# Fitting an antibody to an acyl carrier protein

The surface we are looking at is mostly helical, with a cluster of acidic side chains beside a small hydrophobic patch. It belongs to a putative acyl carrier protein from Christensenella, and our binder is an antibody Fv.

The target: MFEKIVSILQEYSGEDKSLIVPEARLTADLGLNSLDVISIVVAFEDEFGVEISNEDLRTFQRVSDIEAYLEQHAARR

The starting binder: VH: EVKLQESGGGLVQPGGSLKLSCATSGFTFSDYRMYWVRQTPEKRLEWVAYINTDGSFTYYPDTVKGRFTISRDNAKNTLYLQMSRLKSEDTAMYYCARRGRFFPGSYWGQGTTVTVSS VL: DIVLTQSPSSLSASLGDTITITCHASQNIYILLSWYQQKPGNIPKLLIYKASNLETGVPSRFSGSGSGTGFTLTISSLQPEDIATYYCQQLYRKPRTFGGGTKLEIK

Modelled complex:
């Protein structure tokens, strides 16, 4: 799961994989603006087969927030 | 370099079945989400099946749900579309496509024709 | 499903003209819209992704703009090779729906 998260985040941020760590902040550390985040959420929905509400999207501040959300929800196909 | 080659199209009667294949080369197939798009004789484009990198998630629009099954064999670098209970409105050119670097649609195959005669 | 309505459905223009094609989405899709070019006898080819980003190898006379529900493809300095049908596609919700196409002819 984490490898897929890193791969998607690298695709949209352009950052070195070594910077994409669980504690990394999406905006401040990875440089992702609000439109990038929407695109990334669509990519996560496509890969993990989840639906991510706007309310849940707003809770994502760090890479670890995404991982925790997907671990909770991606078991549902 | 990137190549997608569809095969398995043909003429089939309503209610019949076909299985399409898409042989791929020039990229690491298992890293890419894949999909099928069809183009009707009226030139309308319709997204008809989607599969993630390991096959654990698939999606179908209501027009084909329950009749079409997308699958992949990552060891053989091949994408499949099993079509059953075919209808005349399924007549189209069927393309396999690789999701692009940032969004889908960067690489399409040449297509294979499916004709469902009424 | 999100419906994309393209305008015009067909268009005839002269070499060197600048033309615009619009795509209206039935709901907010942010910038998650792509434009494709399909020349006669060929497969569709991606021109623009995320509303305004040119795909590699696409001439700079192609440009895209818009967000939300309204999007525009602009082709300046029309060339003979621009004879094609142009499609928009939204990538926000499944199914990833397409517009009905705009056929461009050079007179």
């Amino acid at each position: 799961m984490f490898e897929k998260i890193v791969s998607i985040l690298q695709e949209y941020s352009g950052e070195d994989k070594s910077l994409i760590v669980p504690e990394a902040r999406l905006t401040a550390d990875l440089g992702l603006n609000s439109l990038d985040v929407i695109s990334i959420v669509v990519a996560f929905e496509d890969e993990f087969g989840v639906e991510i509400s706007n309310e849940d999207l707003r809770t994502f501040q760090r890479v670890s927030d995404i991982e925790a959300y997907l671990e909770q929800h991606a078991a549902r196909r | 370099e990137v190549k997608l080659q569809e095969s398995g199209g043909g003429l089939v009667q309503p209610g019949g079945s076909l299985k399409l294949s898409c042989a791929t080369s020039g990229f690491t197939f298992s890293d890419y989400r894949m999909y099928w798009v069809r183009q009707t004789p009226e030139k309308r484009l319709e997204w008809v099946a989607y599969i993630n990198t390991d096959g654990s998630f698939t999606y179908y629009p209501d027009t084909v749900k329950g009749r079409f099954t997308i699958s992949r064999d990552n060891a053989k670098n091949t994408l499949y579309l099993q079509m059953s209970r075919l209808k005349s409105e399924d007549t189209a050119m069927y393309y396999c496509a690789r999701r692009g670097r940032f969004f889908p649609g960067s690489y399409w195959g040449q297509g294979t024709t499916v004709t469902v005669s009424s | 499903d999100i419906v994309l309505t393209q305008s015009p459905s067909s268009l005839s223009a002269s070499l060197g003209d600048t033309i615009t094609i619009t795509c209206h989405a039935s709901q907010n899709i942010y910038i998650l819209l792509s434009w494709y070019q399909q020349k006669p006898g060929n497969i569709p080819k991606l021109l623009i992704y995320k509303a305004s980003n040119l795909e590699t190898g696409v001439p700079s006379r192609f440009s895209g703009s818009g967000s939300g529900t309204g999007f525009t493809l602009t082709i300046s300095s029309l060339q003979p090779e621009d004879i094609a049908t142009y499609y928009c596609q939204q990538l926000y919700r499944k199914p990833r729906t397409f517009g009905g196409g705009t056929k461009l002819e050079i007179k």

Every structure and binding outcome here is a prediction, untested by experiment. Numbering runs sequentially along each chain.

At the start, heavy-chain Arg99 and light-chain Lys94 and Arg96 form salt bridges with target Asp46. The heavy-chain CDR-H2 loop covers target Glu47, while light-chain CDR-L1 rests on target Leu35, Ile38 and Ser39. Each mutant is built on, and compared with, the best design so far, which we'll call the template.

## Mutant 1

In the variant with heavy-chain F57W and G100N and light-chain R96E, the binder's predicted hold on the target is weaker. No reliable pose emerges. Light-chain Arg96 pairs with target Asp46 in the template, so glutamate there plausibly turns attraction into repulsion, though the bulkier heavy-chain residues may contribute.

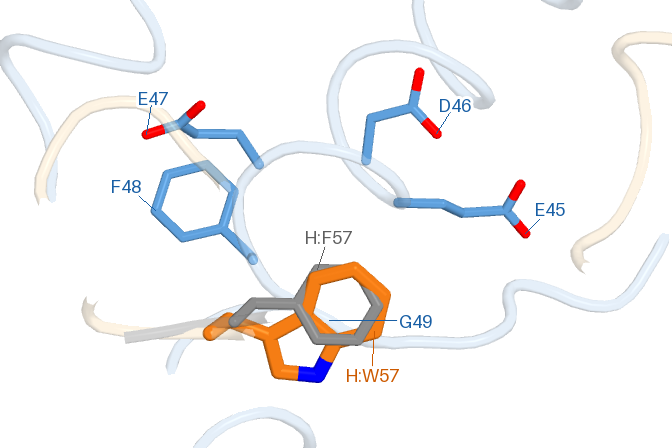
Heavy-chain F57W, old side chain gray and new orange, with target residues including Asp46 and Gly49 in blue. Here and below, any dashes link polar atoms that lie close in one sampled model; the description keeps to bonds found in a majority of the models.

## Mutant 2

Introduce heavy-chain R101F with light-chain I31P and L32K, and what you get is a steep decline in predicted binding. Light-chain Ile31 and Leu32 normally lie against target Leu35 and Ser39. Proline may distort their loop and lysine may fit poorly, but we have no dependable structure to check.

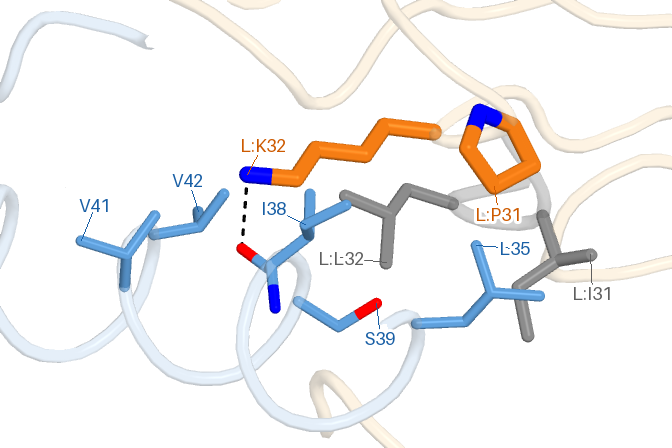
Light-chain L32K and I31P with target Leu35, Ile38 and Ser39.

## Mutant 3

Predicted affinity for the variant with heavy-chain R33K and R99N and light-chain K94N goes down. Its placement is uncertain. In the template, heavy-chain Arg33 pairs with target Glu11, and the other mutated residues with target Asp46. Neutral asparagines cannot replace those salt bridges, a likely cost.

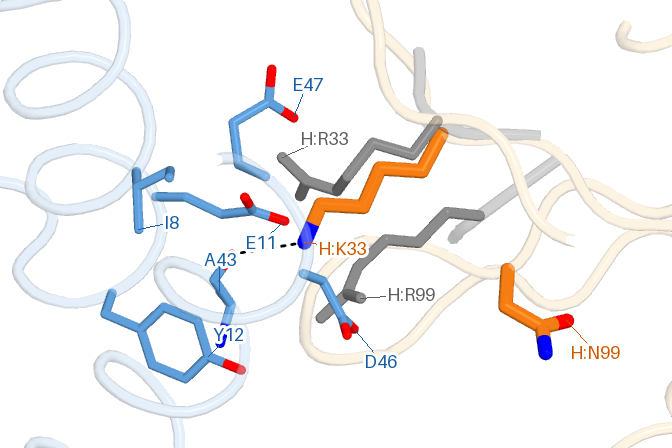
Heavy-chain R33K and R99N with target Glu11 and Asp46.

## Mutant 4

The short version for heavy-chain Y50H, T53Y and S56Y: likely no real change, so we keep the template. Histidine preserves the hydrogen bond to target Asp46's backbone, and the new tyrosines reach target Lys4, Arg76 and Arg77. Salt bridges to target Glu11 and Lys4 disappear, perhaps cancelling those gains.

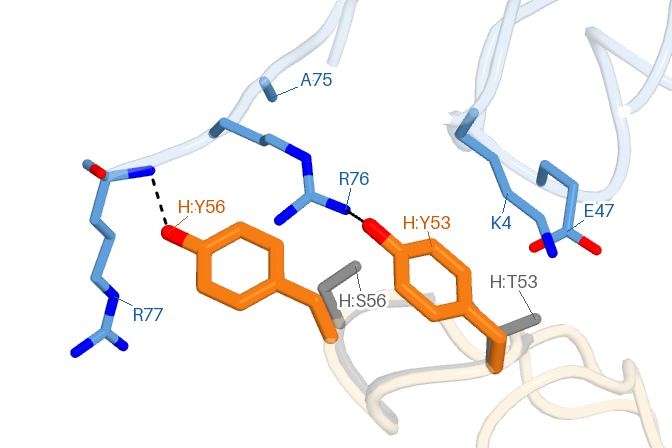
Heavy-chain T53Y and S56Y with target Lys4, Glu47, Arg76 and Arg77.

## Mutant 5

With heavy-chain N52Q and light-chain K50H, the binder's modelled hold is much weaker, and no convincing pose appears. In the template, heavy-chain Asn52 hydrogen-bonds to target Glu47's backbone, while light-chain Lys50 only grazes the target. Glutamine's extra length may spoil that bond.

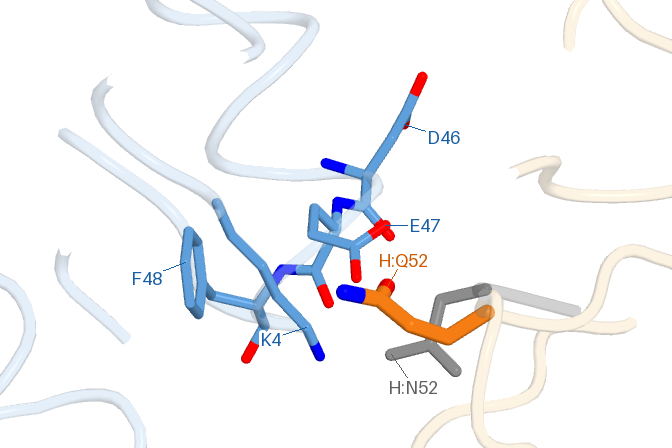
Heavy-chain N52Q, laid onto the template's pose, with target Asp46 and Glu47.

## Mutant 6

Introduce heavy-chain D54K, S56W and F103V, and you get essentially no shift in predicted binding. Removing the aspartate relieves a like-charge approach to target Glu47 but sacrifices a salt bridge to target Lys4. The tryptophan settles against target Phe48, Arg76 and Arg77, yet the set brings no net benefit and the template stays.

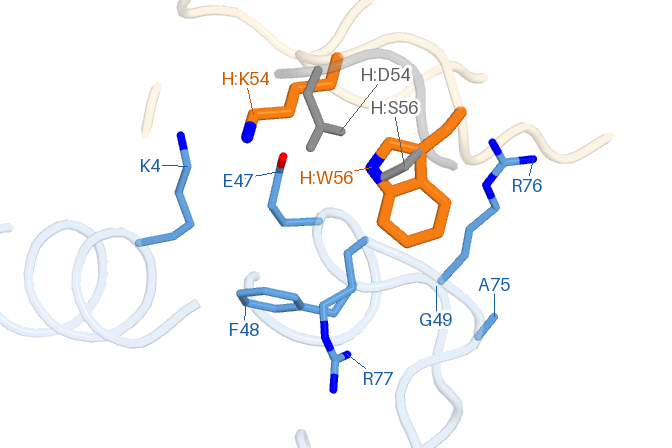
Heavy-chain S56W and D54K with target Lys4, Glu47, Phe48 and Arg77.

## Mutant 7

Predicted affinity for the heavy-chain N52R and G100R variant falls sharply. The original residues are small and sit by target Glu47 and Glu11, respectively. Arginines offer the complementary charge but may simply lack room; without a trustworthy pose, that remains a guess.

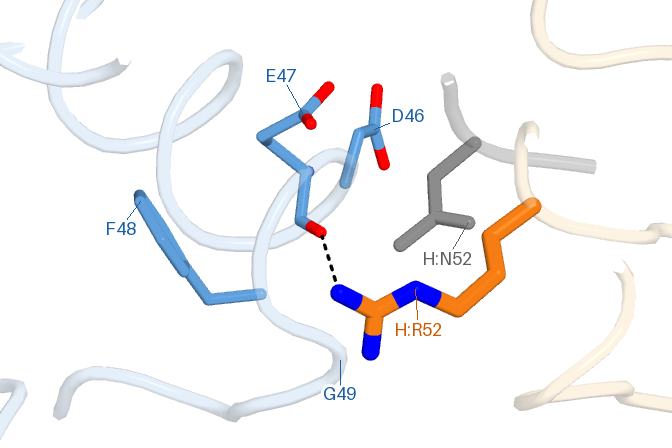
Heavy-chain N52R with target Asp46, Glu47 and Phe48.

## Mutant 8

The short version for heavy-chain S56A with light-chain L91F and Y92E: likely worse binding. The original residues only brush the target, the serine at target Arg77 and the light-chain pair around target Val42. The mutant cannot be placed reliably, and those faint contacts don't explain the loss.

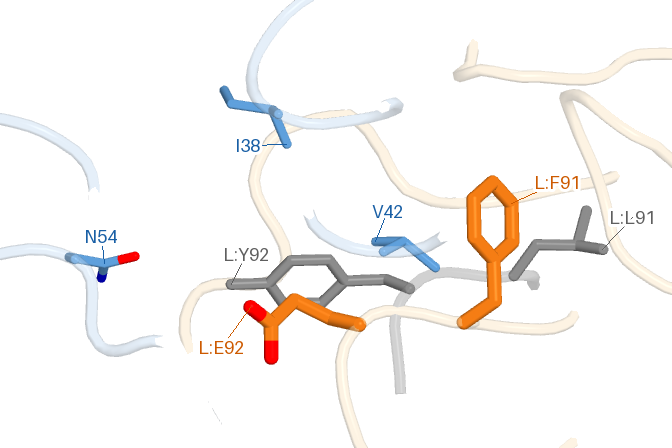
Light-chain Y92E and L91F with target Ile38, Val42 and Asn54.

## Mutant 9

In the heavy-chain Y50H and light-chain R93K variant, the predicted hold is much stronger, and this becomes our template. Histidine keeps tyrosine's packing and backbone hydrogen bond at target Asp46, while the lysine stays peripheral. Heavy-chain Arg33 now leans on target Asp46, and heavy-chain Arg99 takes over its salt bridge to target Glu11.

The smaller ring may let its neighbours settle better. But remember that Y50H also appears in mutant 4 without a gain, so we can't credit it alone.

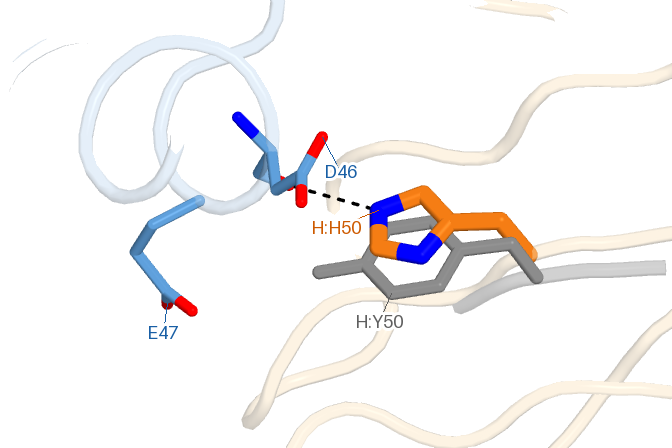
Heavy-chain Y50H with target Asp46 and Glu47.

## Mutant 10

Introduce heavy-chain F102D and light-chain R96L, and you get a decline in computed binding. The aspartate still touches target Tyr12, as phenylalanine does. Leucine, however, gives up the salt bridge to target Asp46, and heavy-chain His50 loses its hydrogen bond there. Heavy-chain Arg99 switches back to that aspartate, apparently without making up the difference.

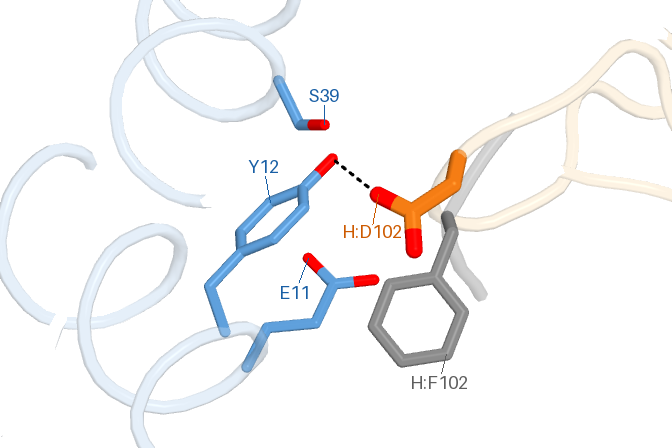
Heavy-chain F102D with target Glu11, Tyr12 and Ser39.

## Mutant 11

Predicted affinity for the variant with heavy-chain D54W and F57N and light-chain R96N drops a long way. The new heavy-chain residues find contacts, but at the price of salt bridges to target Lys4 and Arg77 and aromatic packing over target Asp46 and Gly49. Target Asp46 also loses its bonds to light-chain Arg96 and heavy-chain His50, probably a substantial part of the damage.

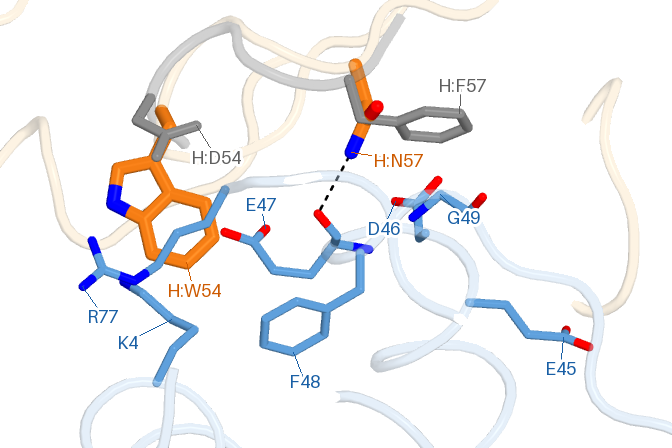
Heavy-chain F57N and D54W with target Lys4, Asp46, Glu47 and Phe48.

## Mutant 12

The short version for heavy-chain N52Y and R99Y: likely far worse binding, with no credible pose. One tyrosine replaces a compact hydrogen-bonding partner of target Glu47, and the other removes the charge paired with target Glu11. Either could be responsible.

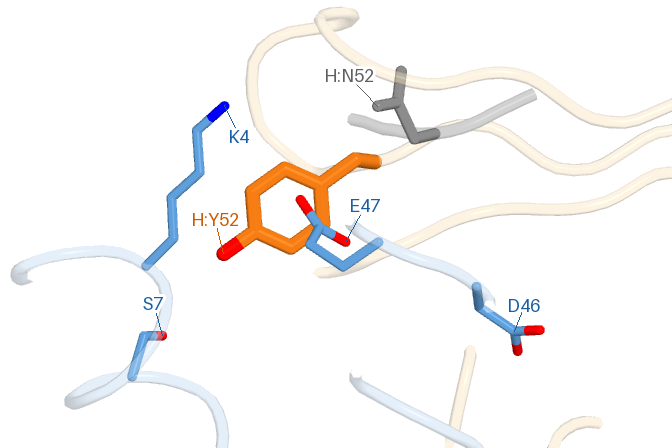
Heavy-chain N52Y with target Lys4, Asp46 and Glu47.

## Mutant 13

With heavy-chain N52I and T53S and light-chain L32R, the binder's expected hold is weaker. The pose shifts, and the arginine trades leucine's contact with target Ser39 for bonds to target Glu45, Ile52 and Asn54. Meanwhile, both heavy-chain positions lose their hydrogen bonds to target Glu47, which seems to outweigh the gains.

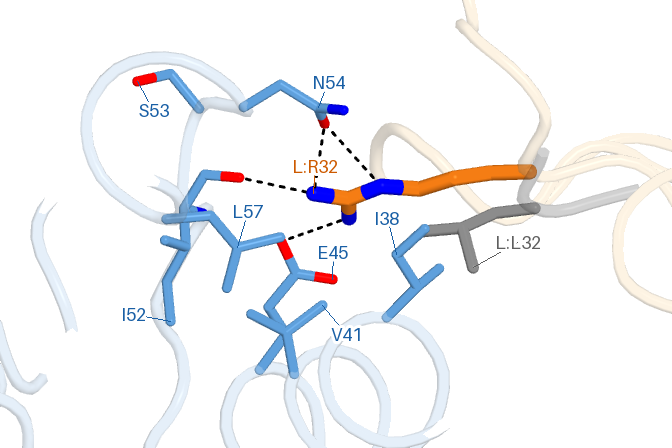
Light-chain L32R, with the old binder laid onto the new pose, beside target Glu45, Ile52 and Asn54.

## Mutant 14

Introduce heavy-chain Y35H with light-chain K94R and R96K, and you get an improvement in predicted binding. All three enter the template. Both light-chain positions keep their salt bridges to target Asp46, and Arg94 adds hydrogen bonds to the backbone of target Glu45 and Val50. Arginine's broad guanidinium group plausibly helps by bridging these sites. The histidine makes no lasting contact, so its share is unclear.

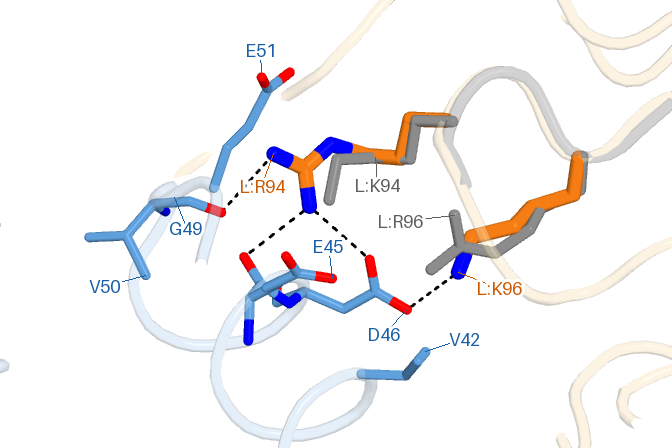
Light-chain K94R and R96K with target Glu45, Asp46 and Val50.

## Mutant 15

Predicted affinity for the heavy-chain F102G, P104R and S106D variant goes up, and we carry all three forward. Glycine gives up the packing against target Tyr12, and heavy-chain Phe103 steps in. The other two positions have no stable target contact before or after, so the benefit may come from reshaping CDR-H3.

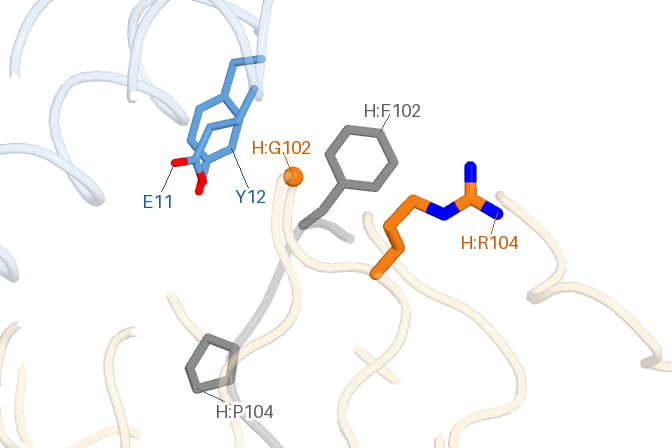
Heavy-chain F102G and P104R with target Glu11 and Tyr12.

## Mutant 16

The short version for heavy-chain H50K and light-chain L32V: likely much worse binding. Lysine still lies against target Asp46 but lacks histidine's hydrogen bond to its backbone. Valine, like leucine, only skims the target, and heavy-chain Phe103 loses its packing against target Tyr12. Positive charge seems a poor substitute for a well-placed bond.

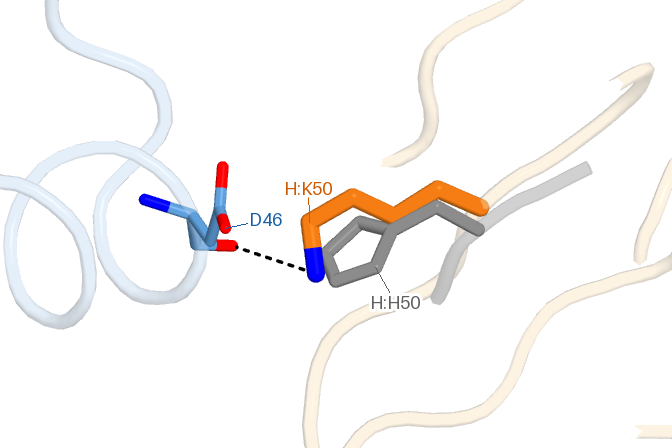
Heavy-chain H50K with target Asp46.

## Mutant 17

In the variant with heavy-chain N52H and F57G and light-chain L91H, the modelled hold is far weaker. We get no reliable pose, so we reason from the template. Glycine removes the ring covering target Asp46 and Gly49, while the histidines may disturb the bond to target Glu47 and bring polarity near target Val42.

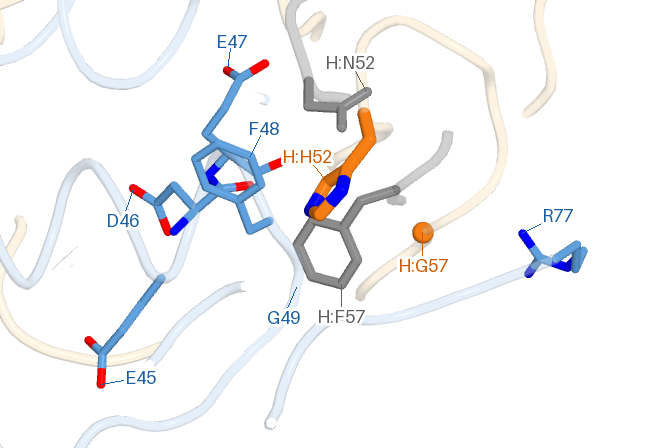
Heavy-chain N52H and F57G with target Asp46, Glu47 and Gly49.

## Mutant 18

Introduce heavy-chain R33F and F57Y with light-chain K93R, and you get a large decline in predicted binding. The latter two mutations preserve their contacts. Heavy-chain Phe33 retains arginine's packing but not its salt bridges to target Glu11 and Glu47, and light-chain Arg94 loses its bridge to target Asp46. Lost charge pairing is the likeliest explanation, despite new hydrogen bonds elsewhere.

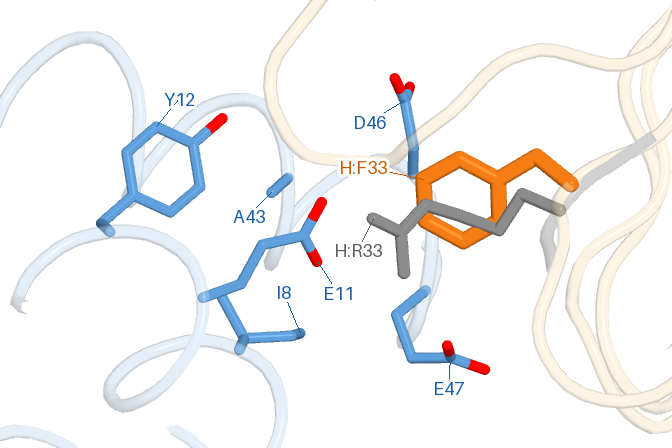
Heavy-chain R33F with target Glu11, Asp46 and Glu47.

## What this target wants

Our best design is mutant 15, predicted to bind far better than the start, with a confidently modelled interface. It carries heavy-chain Y35H, Y50H, F102G, P104R and S106D, and light-chain R93K, K94R and R96K.

Its sequence: VH: EVKLQESGGGLVQPGGSLKLSCATSGFTFSDYRMHWVRQTPEKRLEWVAHINTDGSFTYYPDTVKGRFTISRDNAKNTLYLQMSRLKSEDTAMYYCARRGRGFRGDYWGQGTTVTVSS VL: DIVLTQSPSSLSASLGDTITITCHASQNIYILLSWYQQKPGNIPKLLIYKASNLETGVPSRFSGSGSGTGFTLTISSLQPEDIATYYCQQLYKRPKTFGGGTKLEIK

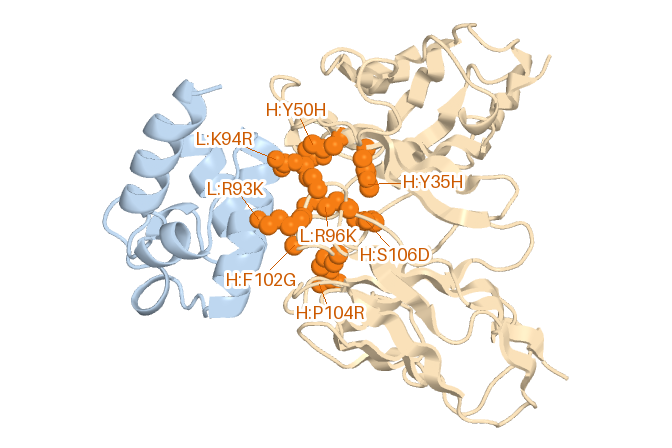
The whole final complex, target pale blue and binder pale orange, with side chains that differ from the start as orange spheres.

Because the mutations come in groups, lessons about single positions are inferences. Above all, the predictions favor well-placed positive charge around the acidic cluster: light-chain Arg94 and Lys96 at target Asp46, light-chain Lys93 at target Glu45, and heavy-chain Arg33 between target Glu11 and Glu47.

They also favor compact hydrogen-bonding side chains, heavy-chain His50, Asn52 and Thr53, along target Asp46 and Glu47. Around these sit aromatic and hydrophobic residues: heavy-chain Phe57 over target Asp46 and Gly49, heavy-chain Phe103 on target Tyr12, and light-chain Tyr30, Ile31 and Tyr92 on the patch at target Leu35 and Ile38.

Extra aromatic contact with the target's C-terminal tail brings no evident gain. What the predictions argue against is replacing heavy-chain Asn52, removing the positive charge at light-chain position 96, or adding charge at the expense of a hydrogen bond to the target's backbone.